Engineer: The target is a T9SS type A sorting domain-containing protein from Flavobacteriales: MKKLLLSSFLLASTLIFAQTKHTVIIENFSFTPANLLISQGDTVVFDNVQGFHSIDGSQSTYPLNPEGFSNANASAPWTFTHVFNTAGDYDYRCGVHTGSMFGTITVNTSTSVKETTSLSSNSYPNPTTGVIYLSKNKTYTQIEVLNNIGKVVLTKNFPQGNIDVTKLATGTYFMRLYTKEGSTTEKIIVQ

The starting minibinder is: MLTKEEIIKKEENKTQEREDKLGKIYEKLEKEGKLSSEIANAIIKQIDSQLKDYLKFVKFVEENL

The two are predicted to dock like this:
């Protein structure tokens, strides 16, 4: 009993304090990805693999940036690392290709973690080609997938963050998500 | 016969070579303490202008070839 409680506490503590590193590749003549979504406290590594570049996200160039970030102009290779502790929208550019190379970073609060712009609030992607990922905001006790005539065609108890729908035919389905508080239903499209 | 992709890649390589030379000049002057803000800005302006010319060429190729 005590060992089980300690294991659960350690798992929760690990999830609470995990940070994510994100990489933006710099090459002639782009940032990849050019538009990046991260969580507050995450790290971005700007990795120049080709060409003469810098990162200019300074508040002198972008006064609405919640923090300034920048480095000196230099030829590849180099990395520049910044931890984004302030939520908000950030613009930046190359300090060399000032009229041509631009990027954005959106920093969400930890309570606003979203991995898609799907209309579904609890699952993604929609449409899906085989796997549906569940929102981390809730603990689900059961998932049901219903076809267009209301027949349950898939059930998973205590799902572990995803649902495999690769065996379902292409079409419109309804996914019923159960929690200890009740249930919600979402329309999903399998492709 | 060159494809659109090959034409664009060839011009991209030339643009990269021109930029590499200017970047080396910039870095050499900086190391030697000879990189005034006027010279730095002139070099950066030239590099950015060459990239704009390349992007205009790419647009022309994509629209006309």
């Amino acid at each position: 009993m005590k060992k089980l409680l300690l294991s659960s506490f350690l798992l929760a503590s690990t999830l609470i304090f995990a940070q994510t590193k994100h990489t933006v590749i710099i090459e002639n003549f782009s940032f990849t990805p050019a538009n990046l979504l991260i969580s507050q406290g995450d790290t971005v590594v700007f990795d120049n693999v080709q060409g003469f570049h810098s990162i200019d996200g300074s508040q002198s160039t972008y006064p609405l940036n919640p923090e300034g970030f920048s480095n000196a102009n230099a030829s590849a290779p180099w990395t520049f690392t910044h931890v984004f502790n302030t939520a908000g929208d950030y613009d930046y550019r190359c300090g060399v290709h000032t009229g041509s190379m631009f990027g954005t970073i959106t920093v969400n609060t930890s309570t606003s973690v979203k991995e898609t712009t799907s209309l579904s609030s609890n699952s993604y992607p929609n449409p899906t080609t085989g796997v549906i990922y569940l929102s981390k905001n809730k603990t689900y006790t059961q998932i049901e997938v219903l076809n267009n005539i209301g027949k349950v065609v898939l059930t998973k108890n205590f799902p572990q963050g995803n649902i495999d729908v690769t065996k379902l035919a292409t079409g419109t389905y309804f996914m019923r998500l159960y929690t200890k508080e009740g249930s919600t239903t979402e329309k999903i499209i399998v492709q | 016969m060159l494809t659109k992709e090959e034409i664009i890649k060839k011009e991209e390589n030339k643009t990269q070579e021109r930029e590499d030379k200017l970047g080396k000049i910039y870095e050499k002057l900086e190391k030697e303490g000879k990189l005034s803000s006027e010279i730095a800005n002139a070099i950066i302006k030239q590099i950015d202008s060459q990239l704009k010319d390349y992007l205009k060429f790419v647009k022309f190729v994509e629209e006309n070839l």

Analyst: All structures and binding outcomes here are predictions, with no experiment behind them.

Engineer: The first round makes the binder substitutions Glu19Leu, in helix 1, and Leu51Ile, in helix 2. What happens?

Analyst: The calculation strongly disfavors the pair. Glu19 hydrogen-bonds to target Asn28 and His97, while Leu51 rests against target Phe29, His97 and Ser100. The variant has no reliable placement. Leucine cannot make those hydrogen bonds, but either change could be responsible.

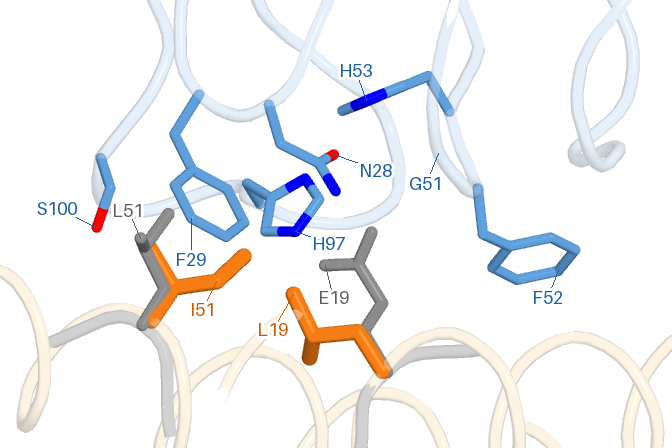
Glu19Leu and Leu51Ile are overlaid on the earlier pose near target Asn28, Phe29, His97 and Ser100, with old side chains gray, new ones orange and target residues blue. Each close-up shows one of several predicted models, with close polar atoms joined by dashes; only those that persist from model to model count as bonds in the text.

Engineer: What about Glu19Asp with Tyr26Met, both in helix 1?

Analyst: That design is less likely to bind, by the model, so the starting sequence remains the template. Asp19 keeps the bond to target His97 but loses Asn28. Met26 still touches target Phe52, but gives up tyrosine's packing and hydrogen bond with target Asn73. Either loss may matter.

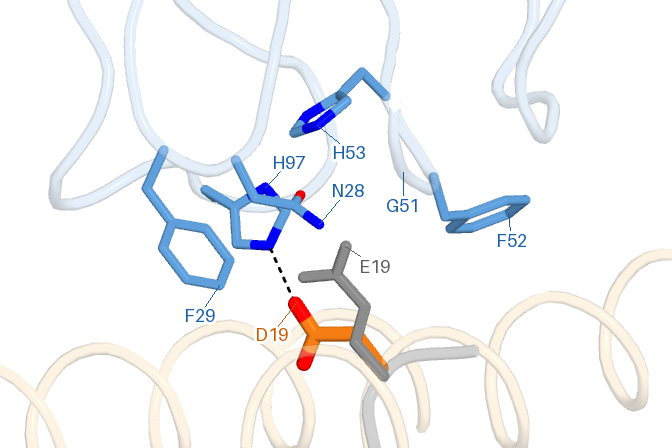
Glu19Asp is shown with target Asn28, Phe29 and His97.

Engineer: And Glu27Asn with Asp48His, one in each helix?

Analyst: Binding is far less likely, by the model. Glu27 lies against target Phe52 and hydrogen-bonds to Ser75, including its backbone, while Asp48 bonds to the backbone of target Thr98 and Gly99. The variant's pose is uncertain. Carboxylates are good partners for backbone NH groups, so it may lack two anchors.

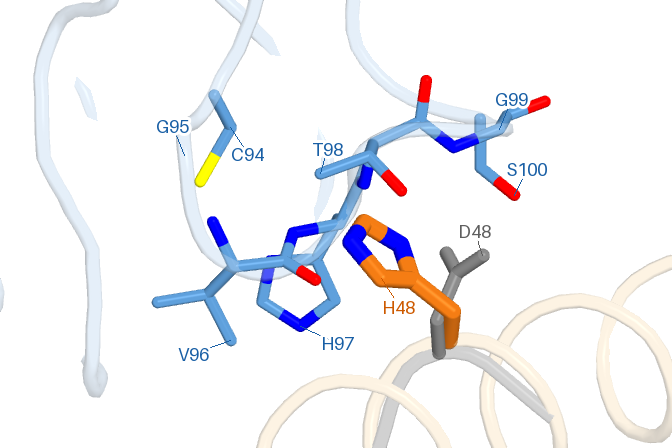
Asp48His is overlaid on the earlier pose beside target His97, Thr98 and Gly99.

Engineer: Suppose Glu19Asp comes with Tyr26Phe.

Analyst: This is heavily disfavored by the calculation, and no dependable pose emerges. Aspartate shortens the reach toward target Asn28 and His97, and phenylalanine lacks the hydroxyl that presumably bonds to target Asn73. The contacts don't explain why this fares worse than the methionine pairing.

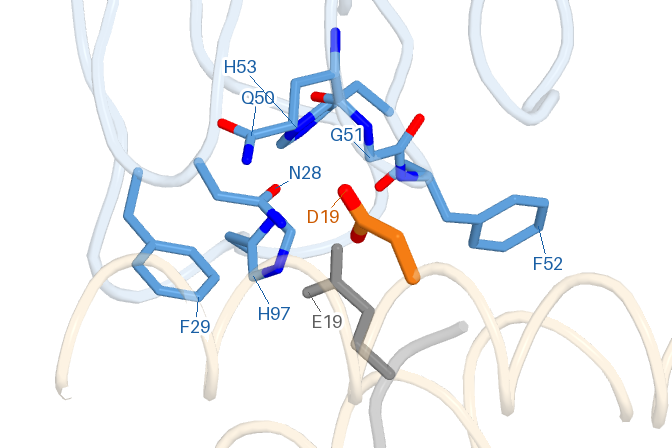
Glu19Asp is overlaid on the earlier pose near target Asn28, Phe29 and His97.

Engineer: How do Gln16Met and Glu19Met do in helix 1?

Analyst: The model makes binding much less likely. Gln16 sits against target Asn28 and Phe29 and hydrogen-bonds to Gln50. The variant cannot be placed with confidence, plausibly because methionines replace neither that bond nor those of Glu19.

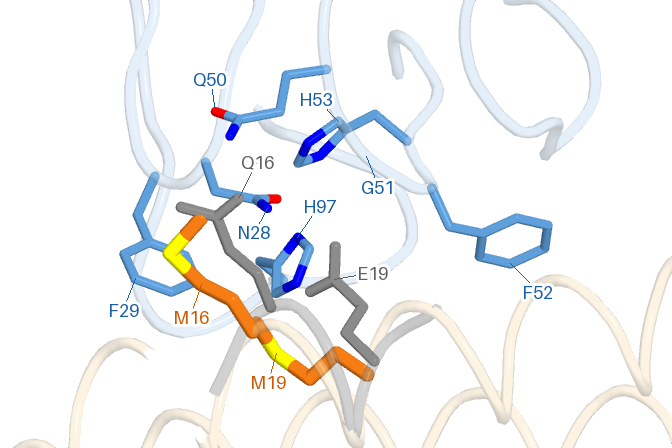
Gln16Met and Glu19Met appear with target Asn28, Phe29, Gln50 and His97.

Engineer: What does Ile47Phe do alone, in helix 2?

Analyst: The calculation favors it, and it joins the template. Isoleucine contacts target Phe52, Val96 and His97, and phenylalanine keeps the first two. Target Phe29 gains contact with binder Glu19 while losing binder Gln16 and Tyr54. The larger ring may fit better between the target's phenylalanine and valine, though the contacts alone don't show that.

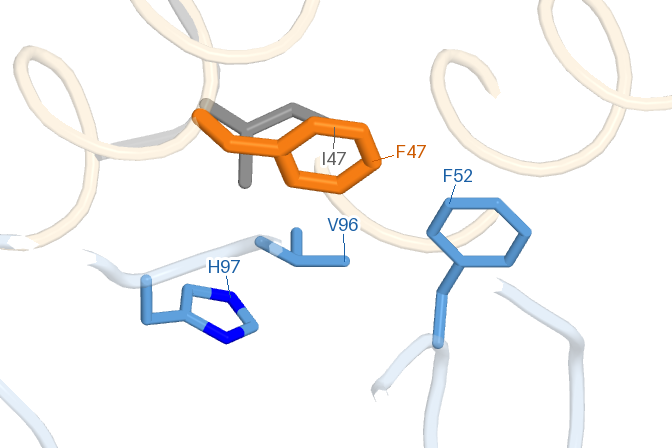
Ile47Phe is shown near target Phe52, Val96 and His97, with the old binder overlaid on the new pose.

Engineer: What comes of Glu5Leu and Gly23Phe in helix 1?

Analyst: By the model, the variant is far less likely to bind. Position 5 has no stable target contact either way. Gly23 only grazes target Phe52, whereas Phe23 presses on it and Ser75. Binder Leu51 gains target Met101, but binder Gln16 stops packing against Asn28, and binder Tyr26 loses Asn73 entirely. The bulk probably displaces useful contacts.

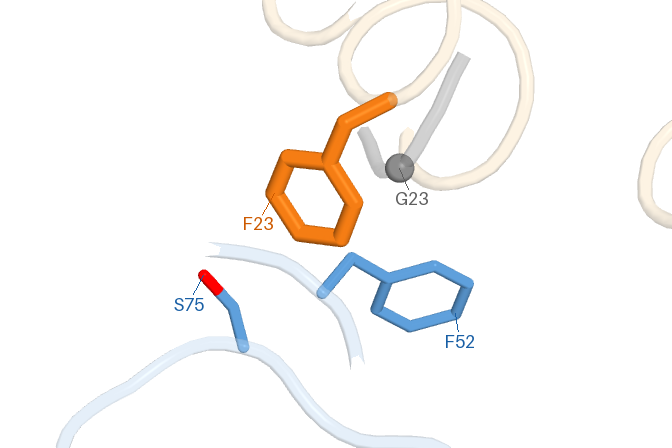
Gly23Phe is shown beside target Phe52 and Ser75.

Engineer: And Tyr26Gln by itself?

Analyst: It is strongly disfavored by the calculation, with no trustworthy pose. Glutamine can hydrogen-bond, but has no ring to lay against target Phe52 and Asn73. Together with the methionine and phenylalanine rounds, this suggests that the site needs both ring and hydroxyl.

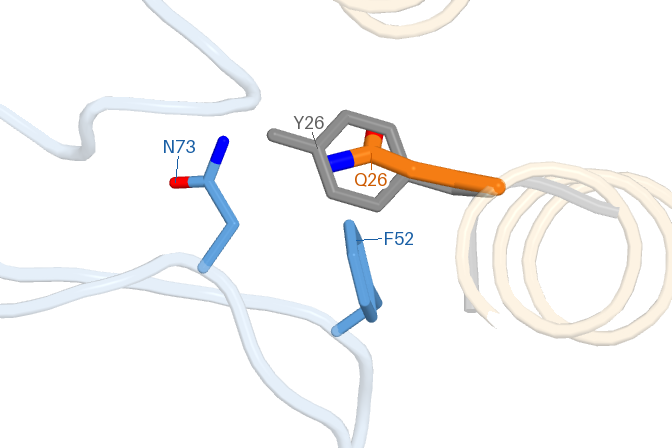
Tyr26Gln is overlaid on the earlier pose beside target Phe52 and Asn73.

Engineer: In helix 2, how about Phe47Trp with Leu55Val?

Analyst: Modelled binding becomes much less likely. Phe47 nestles against target Phe52 and Val96, while Leu55 only brushes target Ser100. The variant finds no convincing pose. Tryptophan may be too large here, although valine, a poorer helix former than leucine, could contribute.

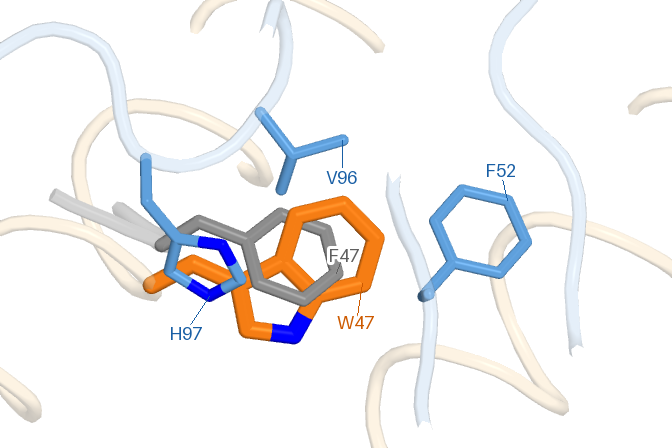
Phe47Trp appears with target Phe52, Val96 and His97.

Engineer: What happens with Asp48Gly alone?

Analyst: The calculation disfavors it by a wide margin. In the template, Asp48 touches target Thr98 and hydrogen-bonds to it, as well as to the backbone of Thr98 and Gly99. Glycine leaves the pose unresolved, probably because it removes that grip on the loop, and it may also loosen helix 2.

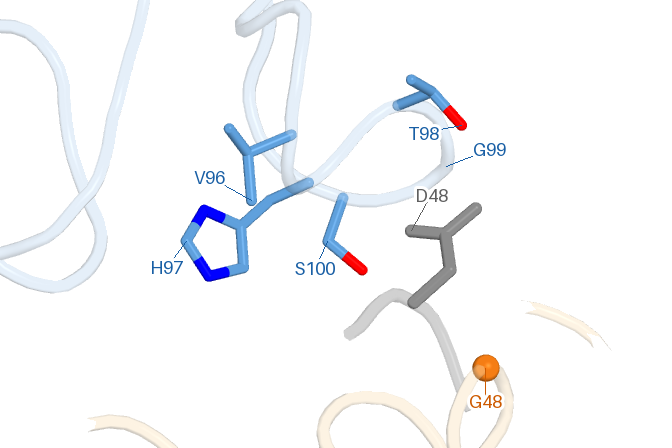
Asp48Gly is overlaid on the earlier pose near target Thr98 and Gly99.

Engineer: What about Glu19Asp together with Gly23Ala?

Analyst: This design is more likely to bind, by the model, and both substitutions enter the template. Asp19 stops packing against target His97 but keeps its hydrogen bond there and its contact with Phe29. Ala23 rests on target Phe52, which glycine hardly reaches, and binder Gln16 regains target Phe29. A methyl group may fill a small gap and steady the helix, but neither change is isolated. Asp19 is at least tolerated here, despite its earlier pairings.

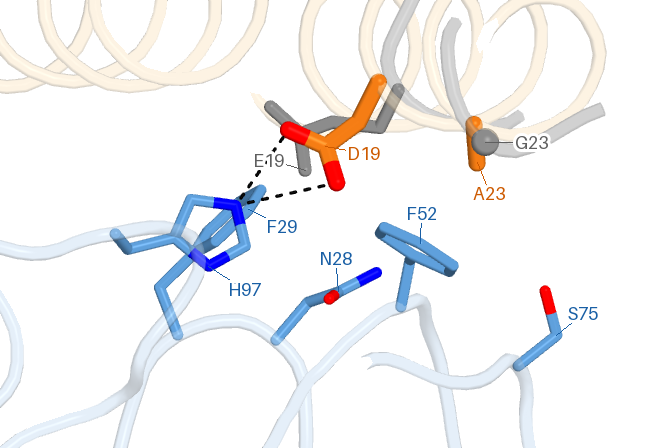
Glu19Asp and Gly23Ala are shown with target Phe29, Phe52 and His97.

Engineer: How does Gln16Thr with Ala23Leu compare?

Analyst: The calculation strongly disfavors it. Thr16 hydrogen-bonds to target Asn28, but loses glutamine's packing and its bond to target Gln50. Leu23 still meets target Phe52, yet binder Glu27 loses that ring and binder Tyr26 loses target Asn73. The Asn73 loss echoes Gly23Phe, suggesting crowding by large residues at position 23.

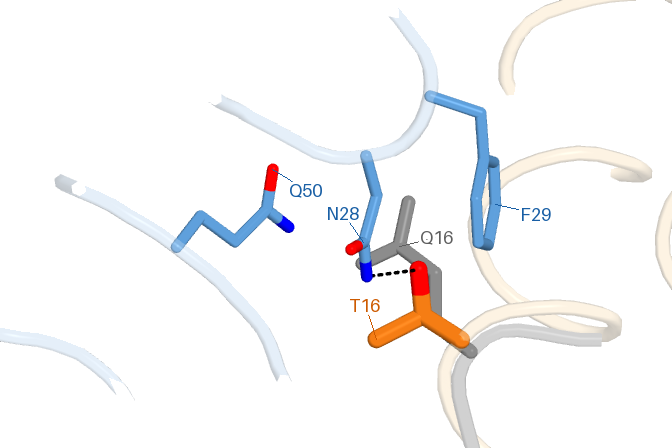
Gln16Thr appears beside target Asn28, Phe29 and Gln50.

Engineer: And Phe47His with Leu51Phe?

Analyst: They leave the design far less likely to bind, by the model. In this template Phe47 contacts target Phe52, Val96 and His97, whereas His47 reaches only Val96. Phe51 keeps leucine's contacts with target Phe29 and Ser100 but loses His97. Aromatic character alone seems insufficient, with shape and polarity probably mattering too.

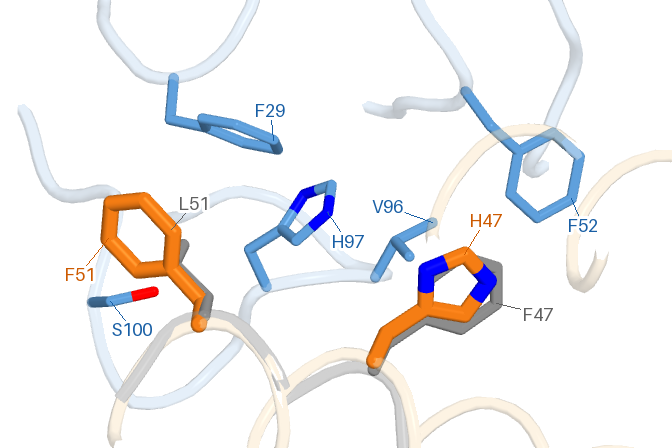
Phe47His and Leu51Phe are shown with target Phe29, Phe52, Val96, His97 and Ser100.

Engineer: What follows from Glu27Leu and Phe47Asn?

Analyst: The pair is sharply disfavored by the calculation. Leu27 stays against target Phe52 but loses the hydrogen bonds to Ser75. The small, polar Asn47 leaves target Phe52 and merely skims Val96 and His97, while binder Asp48 loses packing and a hydrogen bond at target Thr98. Each substitution appears to mismatch its site, though their costs cannot be separated.

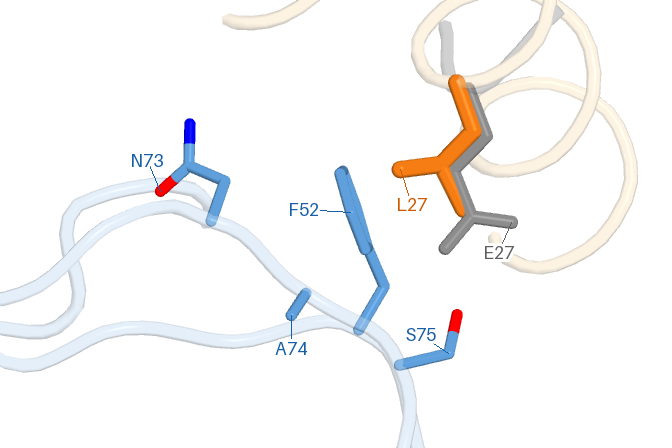
Glu27Leu is shown near target Phe52, Asn73, Ala74 and Ser75.

Engineer: How do Glu12Met and Arg18Lys fare in helix 1?

Analyst: The calculation favors them, and both are carried forward. Glu12 scarcely reaches target Asn28, while Met12 settles against target Phe29, and binder Gln16 gains a hydrogen bond to Asn28. Position 18 makes no persistent target contact before or after. Methionine's flexible, nonpolar chain plausibly suits the ring, but a contribution from Lys18 cannot be excluded.

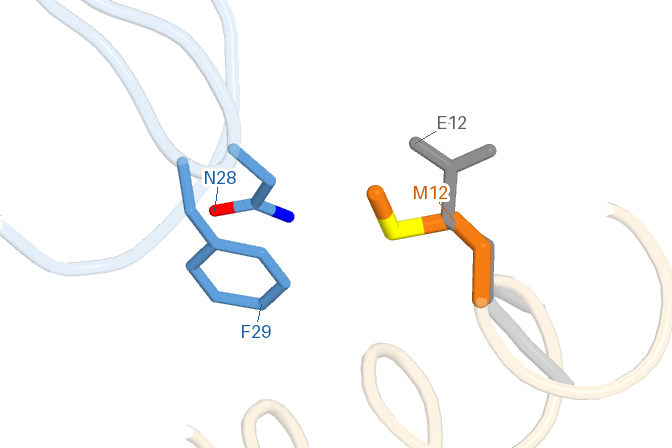
Glu12Met appears beside target Asn28 and Phe29.

Engineer: Which design is best overall?

Analyst: The one with Glu12Met, Arg18Lys, Glu19Asp, Gly23Ala and Ile47Phe. By the model, it is far more likely to bind than the start, and its interface is confidently predicted: MLTKEEIIKKEMNKTQEKDDKLAKIYEKLEKEGKLSSEIANAIIKQFDSQLKDYLKFVKFVEENL

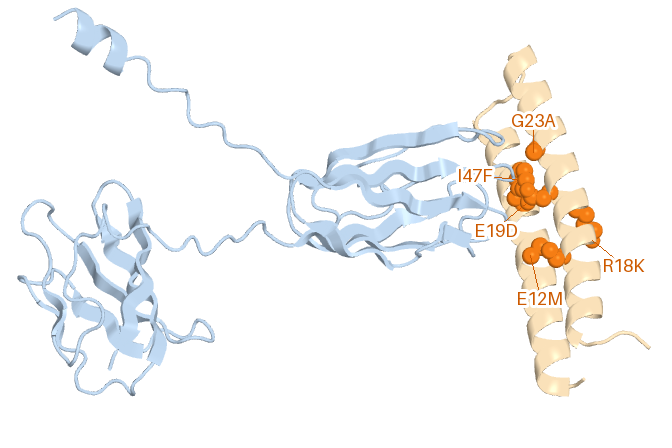
The final complex shows the target in pale blue and the binder in pale orange, with side chains changed from the start as orange spheres.

Engineer: What does this target want from a binder?

Analyst: The predictions favor two helices that combine closely fitted nonpolar groups with hydrogen bonds to the target's loops. Target Phe29 is surrounded by binder Met12, Thr15, Gln16, Asp19 and Leu51. Target Phe52 suits a small alanine at binder position 23 and a phenylalanine at 47, which also covers target Val96 alongside binder Ile44.

For hydrogen bonds, they favor binder Tyr26 at target Asn73 and binder Asp48 at target Thr98 and Gly99, both supported by single substitutions. Evidence from paired changes also points to keeping binder Gln16 for target Asn28 and Gln50, an acidic residue at 19 for target His97, and binder Glu27 for target Ser75.

The calculation disfavors designs that remove these polar anchors, put bulk at position 23, exchange Leu51 for isoleucine or phenylalanine, or replace Phe47 with tryptophan or a polar residue, although most of those warnings rest on paired substitutions.